How does a binder grip a surface where acids, bases and glutamines far outnumber greasy side chains? Each polar group it covers gives up water and needs something in return. That is the problem at this site, formed by helices and loops of a BLUF domain-containing protein from Hymenobacter.

Target sequence: MLYSLIYTSQATVPLDEESRRLLLAQARSFNTARHLTGVLLHADGHFLQILEGAQEEVEALFDRIQQDPRHEGIRVVVRGPVRRREFPHWGMGFSQLSYPILARLRQLVRHSQAAVDSTRTALSLRDLLQPFVLHAVARE

Starting nanobody: QVQLQESGGGLVQAGGSLRLSCAASGNISDIYYMGWYRQAPGKEREFVAAIDEEGYSFYADSVKGRFTISRDNAKNTVYLQMNSLKPEDTAVYYCASRNKGYWGQGTQVTVSS

Predicted structure:
């Protein structure tokens, strides 16, 4: 059974180009070895991250993420079983956003979970994120 | 249960060096990051440096190029080599696995001008 976890956090150090490259390289290496996929969104020191994979692996990754001193204030937005991966081709995609856009995405993700719980026609996480995820591209 | 014990603090003149040690004991199998934090009087505790289980290190901007964090996995010990010390580095230095909630009792570093 696939599992998804979405959280927000705040950077404790600036995310310059070198720091971003190192962070993504580590995430992609770790994730590929464990069949994890996801995207990391960043705006003005704020993160929103989507993690997908087997529940045991997502939980182990999240435990590691919670210990990472490069961020703080970690809050889970939504977590639970999912029927399919939204980002199956991405060990860890990345997109740089503005903070108003990231804050809006957080709201949409929370409301999407409520719609799924009602069993009505609900947008997938990919459909909700696609207008805002301009550079979440691992294929490059 | 994890216990963290710092050592190596002291008084040093500006431009000098100190090496801090942090020995970890107990059930440490699920600790992925160990780090150093510092707190000067009247200020909030701030991040200094951290190292993960694979040896990747991260630094606050204020110490980059002067401080080096390292680890000895056989001894479960993390080190902070502090070079080119400045009076602004004066603080109590804490070893921590911050997000697991484990903190040492701290070691005083005083840098005289």
């Amino acid at each position: 059974m696939l599992y998804s976890l979405i959280y927000t956090s705040q950077a404790t150090v600036p995310l310059d180009e070198e720091s971003r490259r190192l962070l993504l390289a580590q995430a992609r290496s770790f994730n590929t070895a464990r069949h994890l996929t996801g995207v990391l969104l960043h705006a003005d020191g704020h993160f929103l991250q989507i993690l997908e994979g087997a529940q045991e692996e997502v939980e182990a990754l999240f435990d590691r993420i919670q210990q990472d001193p490069r961020h703080e204030g970690i809050r889970v937005v939504v977590r639970g079983p999912v029927r399919r991966r939204e980002f199956p081709h991405w060990g860890m995609g990345f997109s740089q956003l503005s903070y108003p856009i990231l804050a809006r995405l957080r709201q949409l993700v929370r409301h999407s979970q409520a719609a799924v719980d009602s069993t009505r026609t609900a947008l997938s996480l990919r459909d909700l994120l696609q207008p805002f995820v301009l550079h979440a591209v691992a294929r490059e | 249960q994890v216990q963290l014990q710092e050592s190596g603090g002291g008084l040093v003149q500006a431009g000098g060096s100190l090496r801090l040690s942090c020995a970890a004991s107990g059930n440490i199998s699920d600790i992925y990051y160990m780090g150093w934090y510092r707190q000067a009087p009247g200020k909030e505790r701030e991040f200094v440096a951290a190292i993960d289980e694979e040896g990747y290190s991260f630094y606050a901007d204020s110490v980059k190029g002067r401080f080096t964090i390292s680890r000895d996995n056989a001894k479960n010990t993390v080190y902070l080599q502090m070079n080119s010390l400045k009076p602004e580095d004066t603080a109590v230095y804490y070893c921590a696995s911050r997000n697991k909630g484990y903190w040492g009792q701290g070691t005083q570093v005083t840098v005289s001008s």

Numbering is sequential along each chain and follows no antibody scheme. Substitutions are always in the binder, and target residues are marked as such. All structures and binding effects here are model predictions, so experiments might show something different.

## Step 1: positions 58, 98 and 99

Binder F58 rests against target R70, R98 pairs with target E72, and N99 hydrogen-bonds to the backbone of target Q66. Does the binder stick better with F to Y at position 58, R to Y at 98 and N to L at 99?

No, predicted binding is far worse, and the starting design remains the running best. No reliable pose emerges. Losing two polar contacts may contribute, but the substitutions cannot be separated here.

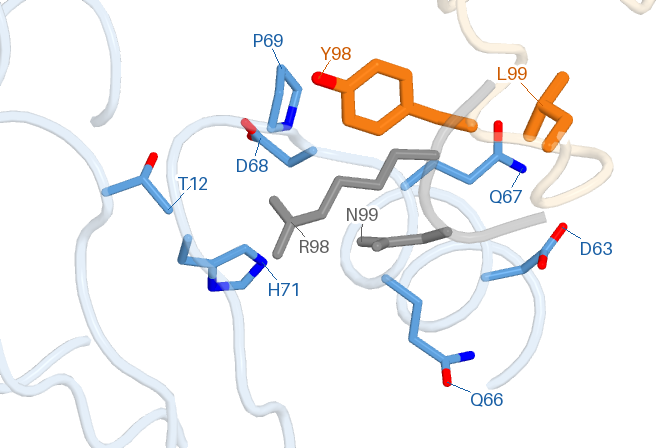
N to L at 99 and R to Y at 98 are laid onto the earlier pose near target Q66, Q67 and H71, with old side chains gray, new ones orange and target residues blue. Dashes in these pictures mark polar contacts in a single prediction; the discussion ignores those that don't recur across predictions.

## Step 2: positions 31, 33 and 56

Binder I31 grazes target Q67, Y33 hydrogen-bonds to target D68, and Y56 covers target L22 and Q26. Do I to A at position 31, Y to F at 33 and Y to V at 56 impair binding?

No, predicted binding is left intact, though the substitutions are not kept. F33 loses the hydrogen bond but lies against target R64 and Q67 through P69, while V56 hardly reaches target Q26. The hydroxyl at 33 appears dispensable here.

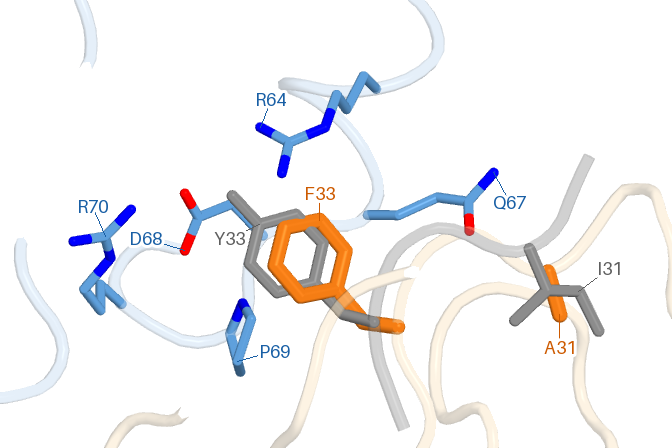
Y to F at 33 and I to A at 31 appear with target R64, Q67, D68 and P69.

## Step 3: position 50

Binder A50, in CDR2, sits against target P69. Would a variant with A to L at position 50 outcompete the running best?

No, it is predicted to lose badly. The model cannot place it with confidence, plausibly because leucine overfills a space suited to a methyl group.

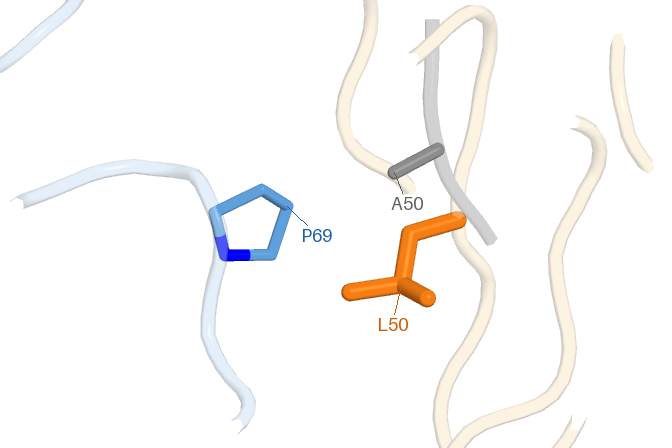
A to L at 50 is shown beside target P69.

## Step 4: positions 31, 32 and 59

Binder Y32 lies against target R64 and Q67, while I31 and Y59 only brush target Q67 and V13, respectively. What is the net effect of I to H at position 31, Y to T at 32 and Y to M at 59?

A large net loss in computed binding, with no dependable pose. Removing the ring at 32 is the likeliest cause, since that residue has the most contact to lose.

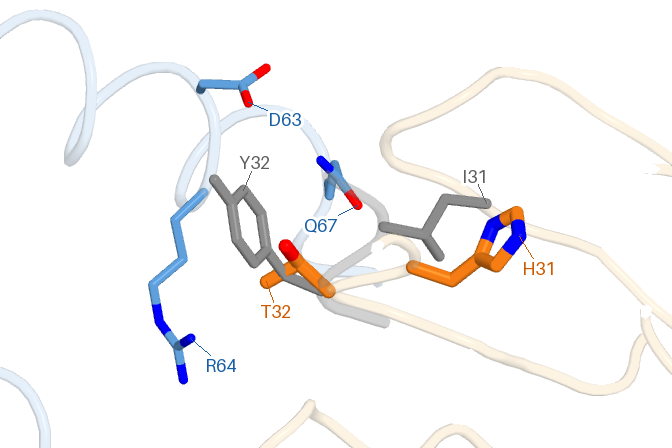
Y to T at 32 and I to H at 31 are laid onto the earlier pose near target D63, R64 and Q67.

## Step 5: position 52

Binder D52, in CDR2, lightly touches target Q26 and R64. Would D to Y at position 52 improve our hit?

No, the prediction is a major setback, and the pose becomes uncertain. A bulky ring probably fits poorly where a small acid sits near an arginine.

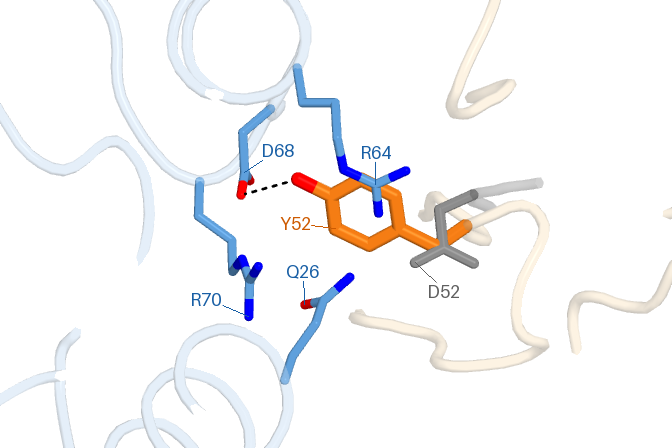
D to Y at 52 appears among target Q26, R64, D68 and R70.

## Step 6: position 98

Binder R98, in CDR3, forms a salt bridge with target E72. Does R to K at position 98 make the binder stick better?

Yes, predicted binding improves, and K98 enters the running best. Lysine keeps the positive charge but holds no lasting contact with the target, so the contacts do not explain the gain.

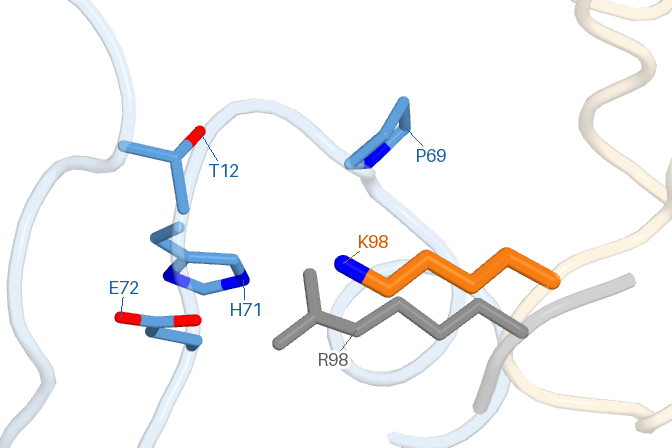
R to K at 98 is shown with target T12, P69, H71 and E72.

## Step 7: position 53

Binder E53, in CDR2, forms a salt bridge with target R64. Does E to Q at position 53 impair binding?

No, modelled binding is about the same, and E53 stays. Q53 has no stable partner, but binder E54 now pairs with target R64, which may compensate.

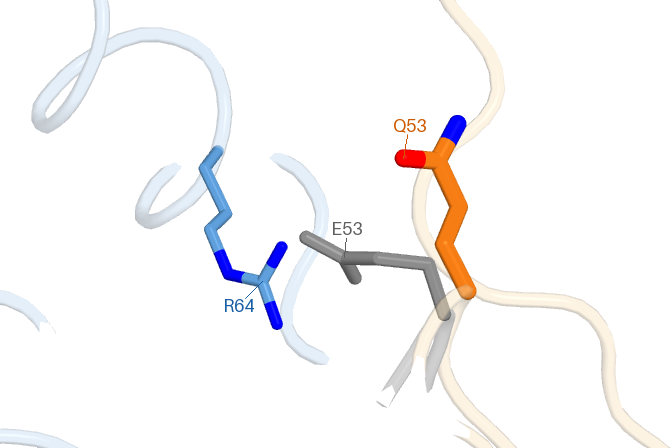
E to Q at 53 is shown near target R64.

## Step 8: position 53 again

The running best still pairs E53 with target R64. Would a variant with E to G at position 53 outcompete it?

No, it is expected to lose heavily, and no convincing pose is found. Since glutamine is tolerated, lost charge alone is an unlikely explanation. Glycine may leave the loop too flexible.

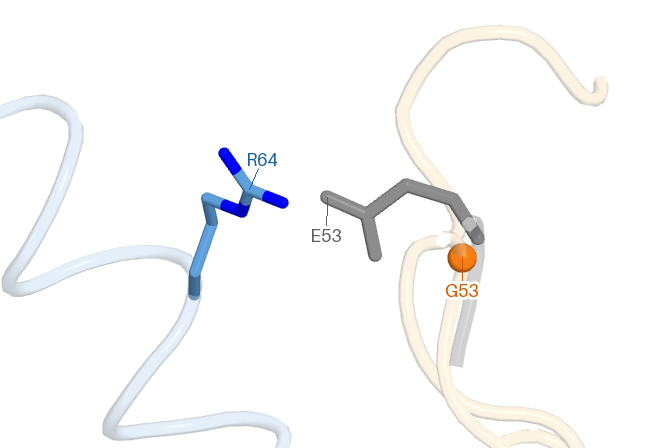
E to G at 53 is shown near target R64.

## Step 9: positions 32, 52 and 97

In the running best, Y32 contacts target D63, R64 and Q67, D52 now bonds with target Q26 and R64, and S97 skims target Q67. What is the net effect of Y to I at position 32, D to G at 52 and S to D at 97?

A large predicted loss, with no settled pose. Stripping both a ring and an acid from around target R64 could explain it, though neither is tested alone here.

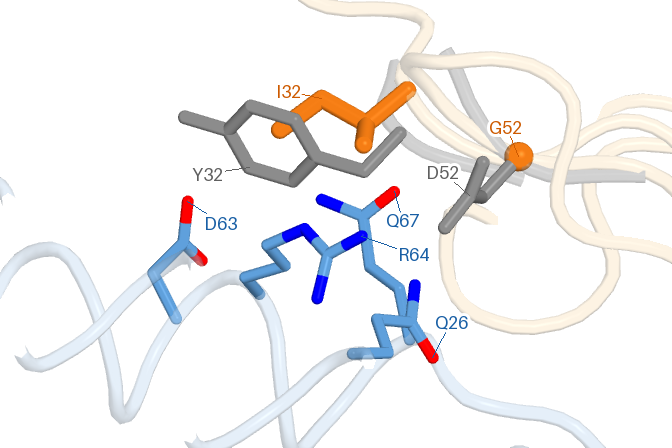
Y to I at 32 and D to G at 52 are laid onto the earlier pose near target Q26, D63, R64 and Q67.

## Step 10: position 58

Binder F58, in CDR2, leans on target P69 and R70. Would F to Y at position 58 improve our hit?

No, it is a predicted setback. Y58 hydrogen-bonds to target Q26 and keeps target R70, while binder A50 meets target P69 and K100 pairs with target D63. However, the ring leaves that proline, and binder D52 loses its salt bridge to target R64. These losses seem to outweigh the gains.

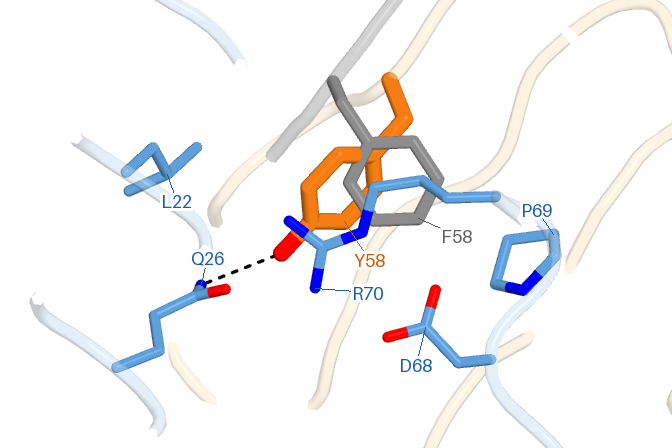
F to Y at 58 appears with target Q26, P69 and R70.

## Step 11: positions 30, 56 and 100

Binder D30 makes a backbone hydrogen bond to target Q67, K100 rests on the same glutamine, and Y56 contacts target Q26. Does the binder stick better with D to R at position 30, Y to F at 56 and K to R at 100?

Yes, predicted binding improves greatly, and all three are carried forward. R30 adds a salt bridge to target D63, F56 covers target L22 and Q26, and R100 stays on target Q67. Binder Y32, Y33 and E54 gain polar bonds to target D63, Q26 and R34, respectively. Reversing the charge near target D63 is an attractive explanation, but it is not isolated.

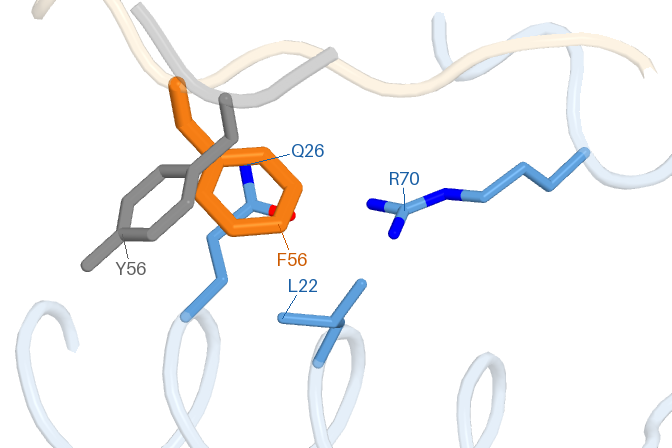
Y to F at 56 is shown with target L22, Q26 and R70.

## Step 12: position 57

Binder S57, in CDR2, has no persistent target contact. Does S to A at position 57 impair binding?

No, computed binding is left intact, and serine stays. Alanine also finds no partner, suggesting this side chain contributes little.

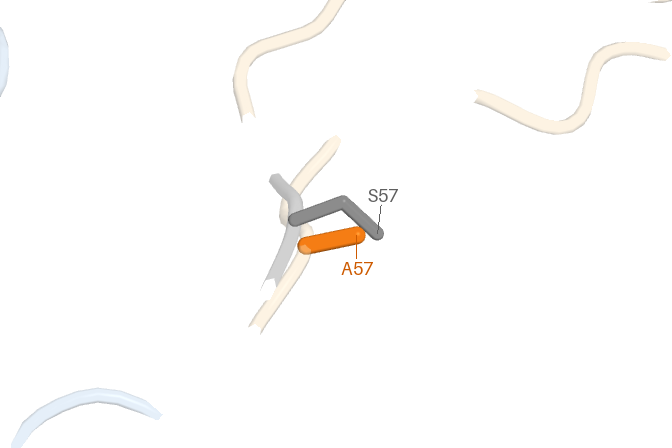
S to A at 57 is shown with no target residue close enough to draw.

## Step 13: positions 32, 54 and 56

Binder Y32 spans target D63, R64 and Q67, E54 pairs with target R34, and F56 covers target L22 and Q26. Would a variant with Y to Q at position 32, E to W at 54 and F to Q at 56 outcompete the running best?

No, it is predicted to fall far behind and has no trustworthy pose. Two contacting rings and a salt bridge go at once, and any of them might matter.

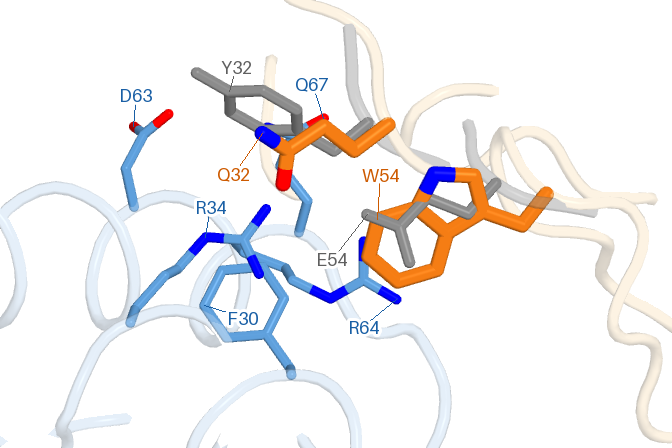
Y to Q at 32 and E to W at 54 appear with target F30, R34, D63, R64 and Q67.

## Step 14: positions 32, 33 and 53

Binder Y32 and Y33 both press on target Q67 and share hydrogen bonds to target D63, Q26 and D68 between them, while E53 pairs with target R64. What is the net effect of Y to R at position 32, Y to H at 33 and E to W at 53?

A large loss in modelled binding, with the pose unresolved. Replacing both CDR1 tyrosines probably disrupts central packing, though the tryptophan may also interfere.

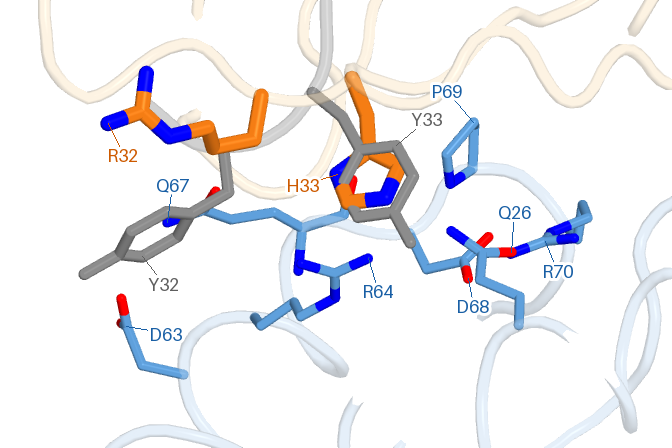
Y to H at 33 and Y to R at 32 appear with target Q26, D63, Q67 and D68.

## Step 15: position 58 again

Binder F58 still lies against target P69 and R70. Would F to P at position 58 improve our hit?

No, it is a severe predicted setback, leaving no credible pose. Proline removes the aromatic surface and may also distort the strand.

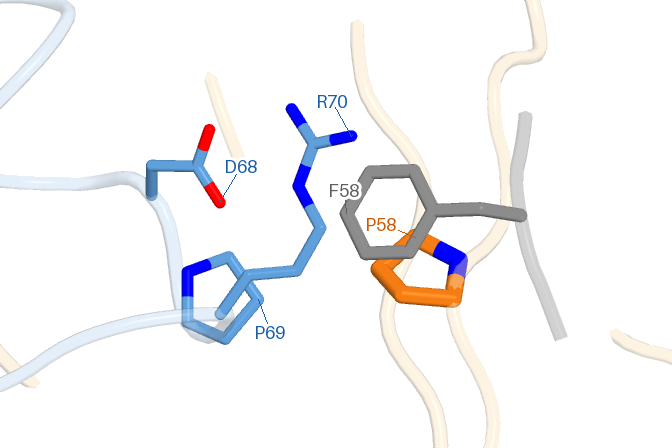
F to P at 58 is shown beside target D68, P69 and R70.

## Step 16: positions 31, 56 and 100

Binder I31 brushes target Q67, R100 rests against it, and F56 covers target L22 and Q26. Does the binder stick better with I to L at position 31, F to W at 56 and R to L at 100?

Yes, predicted binding improves, and all three join the running best. W56 extends over target A25 and S29 as well, while L31 and L100 keep the old contacts. Binder N99 gains a hydrogen bond to the backbone of target H71, and Y32 loses its hydrogen bond to target D63. The broader ring plausibly helps by covering more helix.

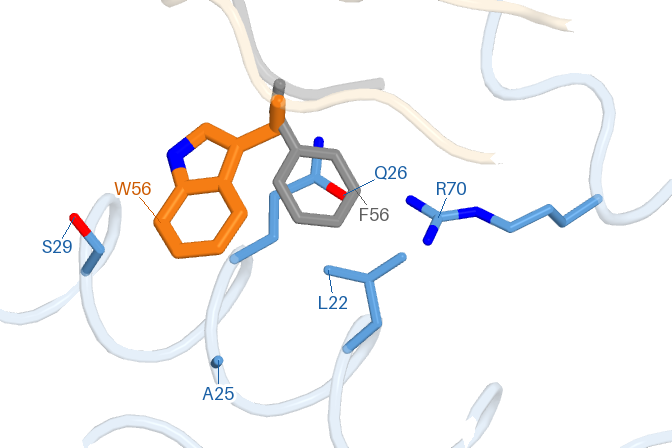
F to W at 56 appears with target L22, A25, Q26 and S29.

## Step 17: position 32

Binder Y32 lies across target D63, R64 and Q67. Does Y to R at position 32 impair binding?

Yes, predicted binding is impaired, so tyrosine stays. R32 forms a salt bridge with target D63 and retains the other contacts. The ring probably fits better than a positive charge placed beside target R64.

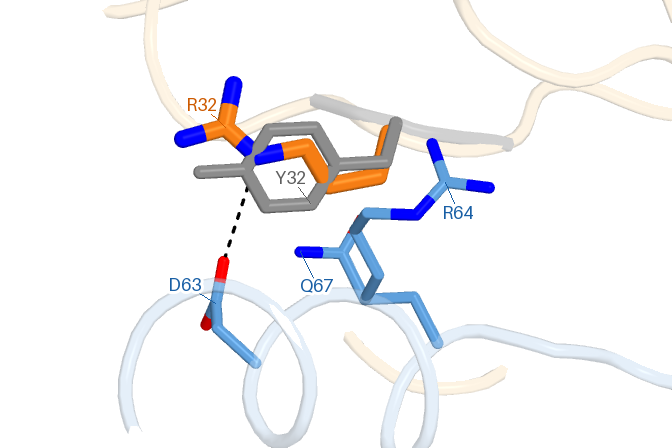
Y to R at 32 is shown with target D63, R64 and Q67.

## Step 18: position 100

Binder L100, in CDR3, rests on target Q67. Would a variant with L to R at position 100 outcompete the running best?

Plausibly not; they are predicted to be evenly matched, and leucine stays. Arginine makes the same contact. This suggests that the gain in step 16 comes from position 56 or 31, with the contacts pointing to 56.

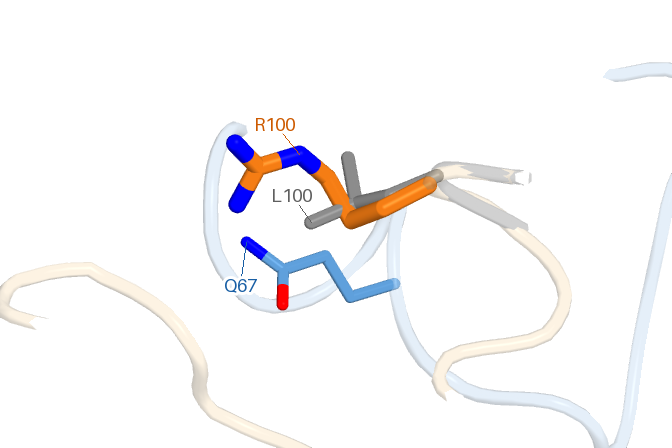
L to R at 100 is shown beside target Q67.

## What the predictions favor

The overall best is the design from step 16, predicted to bind far better than the start and with a confidently modelled interface. It carries R30, L31, W56, K98 and L100.

Final sequence: QVQLQESGGGLVQAGGSLRLSCAASGNISRLYYMGWYRQAPGKEREFVAAIDEEGWSFYADSVKGRFTISRDNAKNTVYLQMNSLKPEDTAVYYCASKNLGYWGQGTQVTVSS

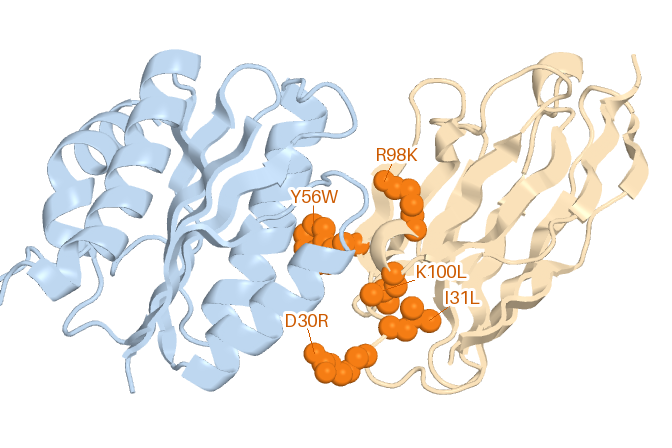
The final complex shows the target in pale blue and the binder in pale orange, with side chains that differ from the start as orange spheres.

The predictions favor aromatic packing surrounded by complementary charges. Binder Y32 and Y33 cover the region around target Q67, and every variant replacing Y32 fares worse, although only arginine is tried alone. Phenylalanine at 58 suits target P69 and R70 better than tyrosine or proline. A broad ring at 56 appears useful on the helix from target L22 to S29, though valine is tolerated in one combination.

Around these rings, the favored design has a base at 30 facing target D63, acids at 52 and 53 facing target R64, and an acid at 54 facing target R34. Binder N99 supplies an amide for the target's backbone. Lysine is preferred over arginine at 98 for reasons the contacts leave open, while 53 accepts glutamine, 57 accepts alanine, and 100 takes leucine or arginine.

The predictions argue against bulk at 50 or 52, glycine at 53, proline at 58 and removing the ring at 32. They also caution against trading established packing for a new hydrogen bond or salt bridge.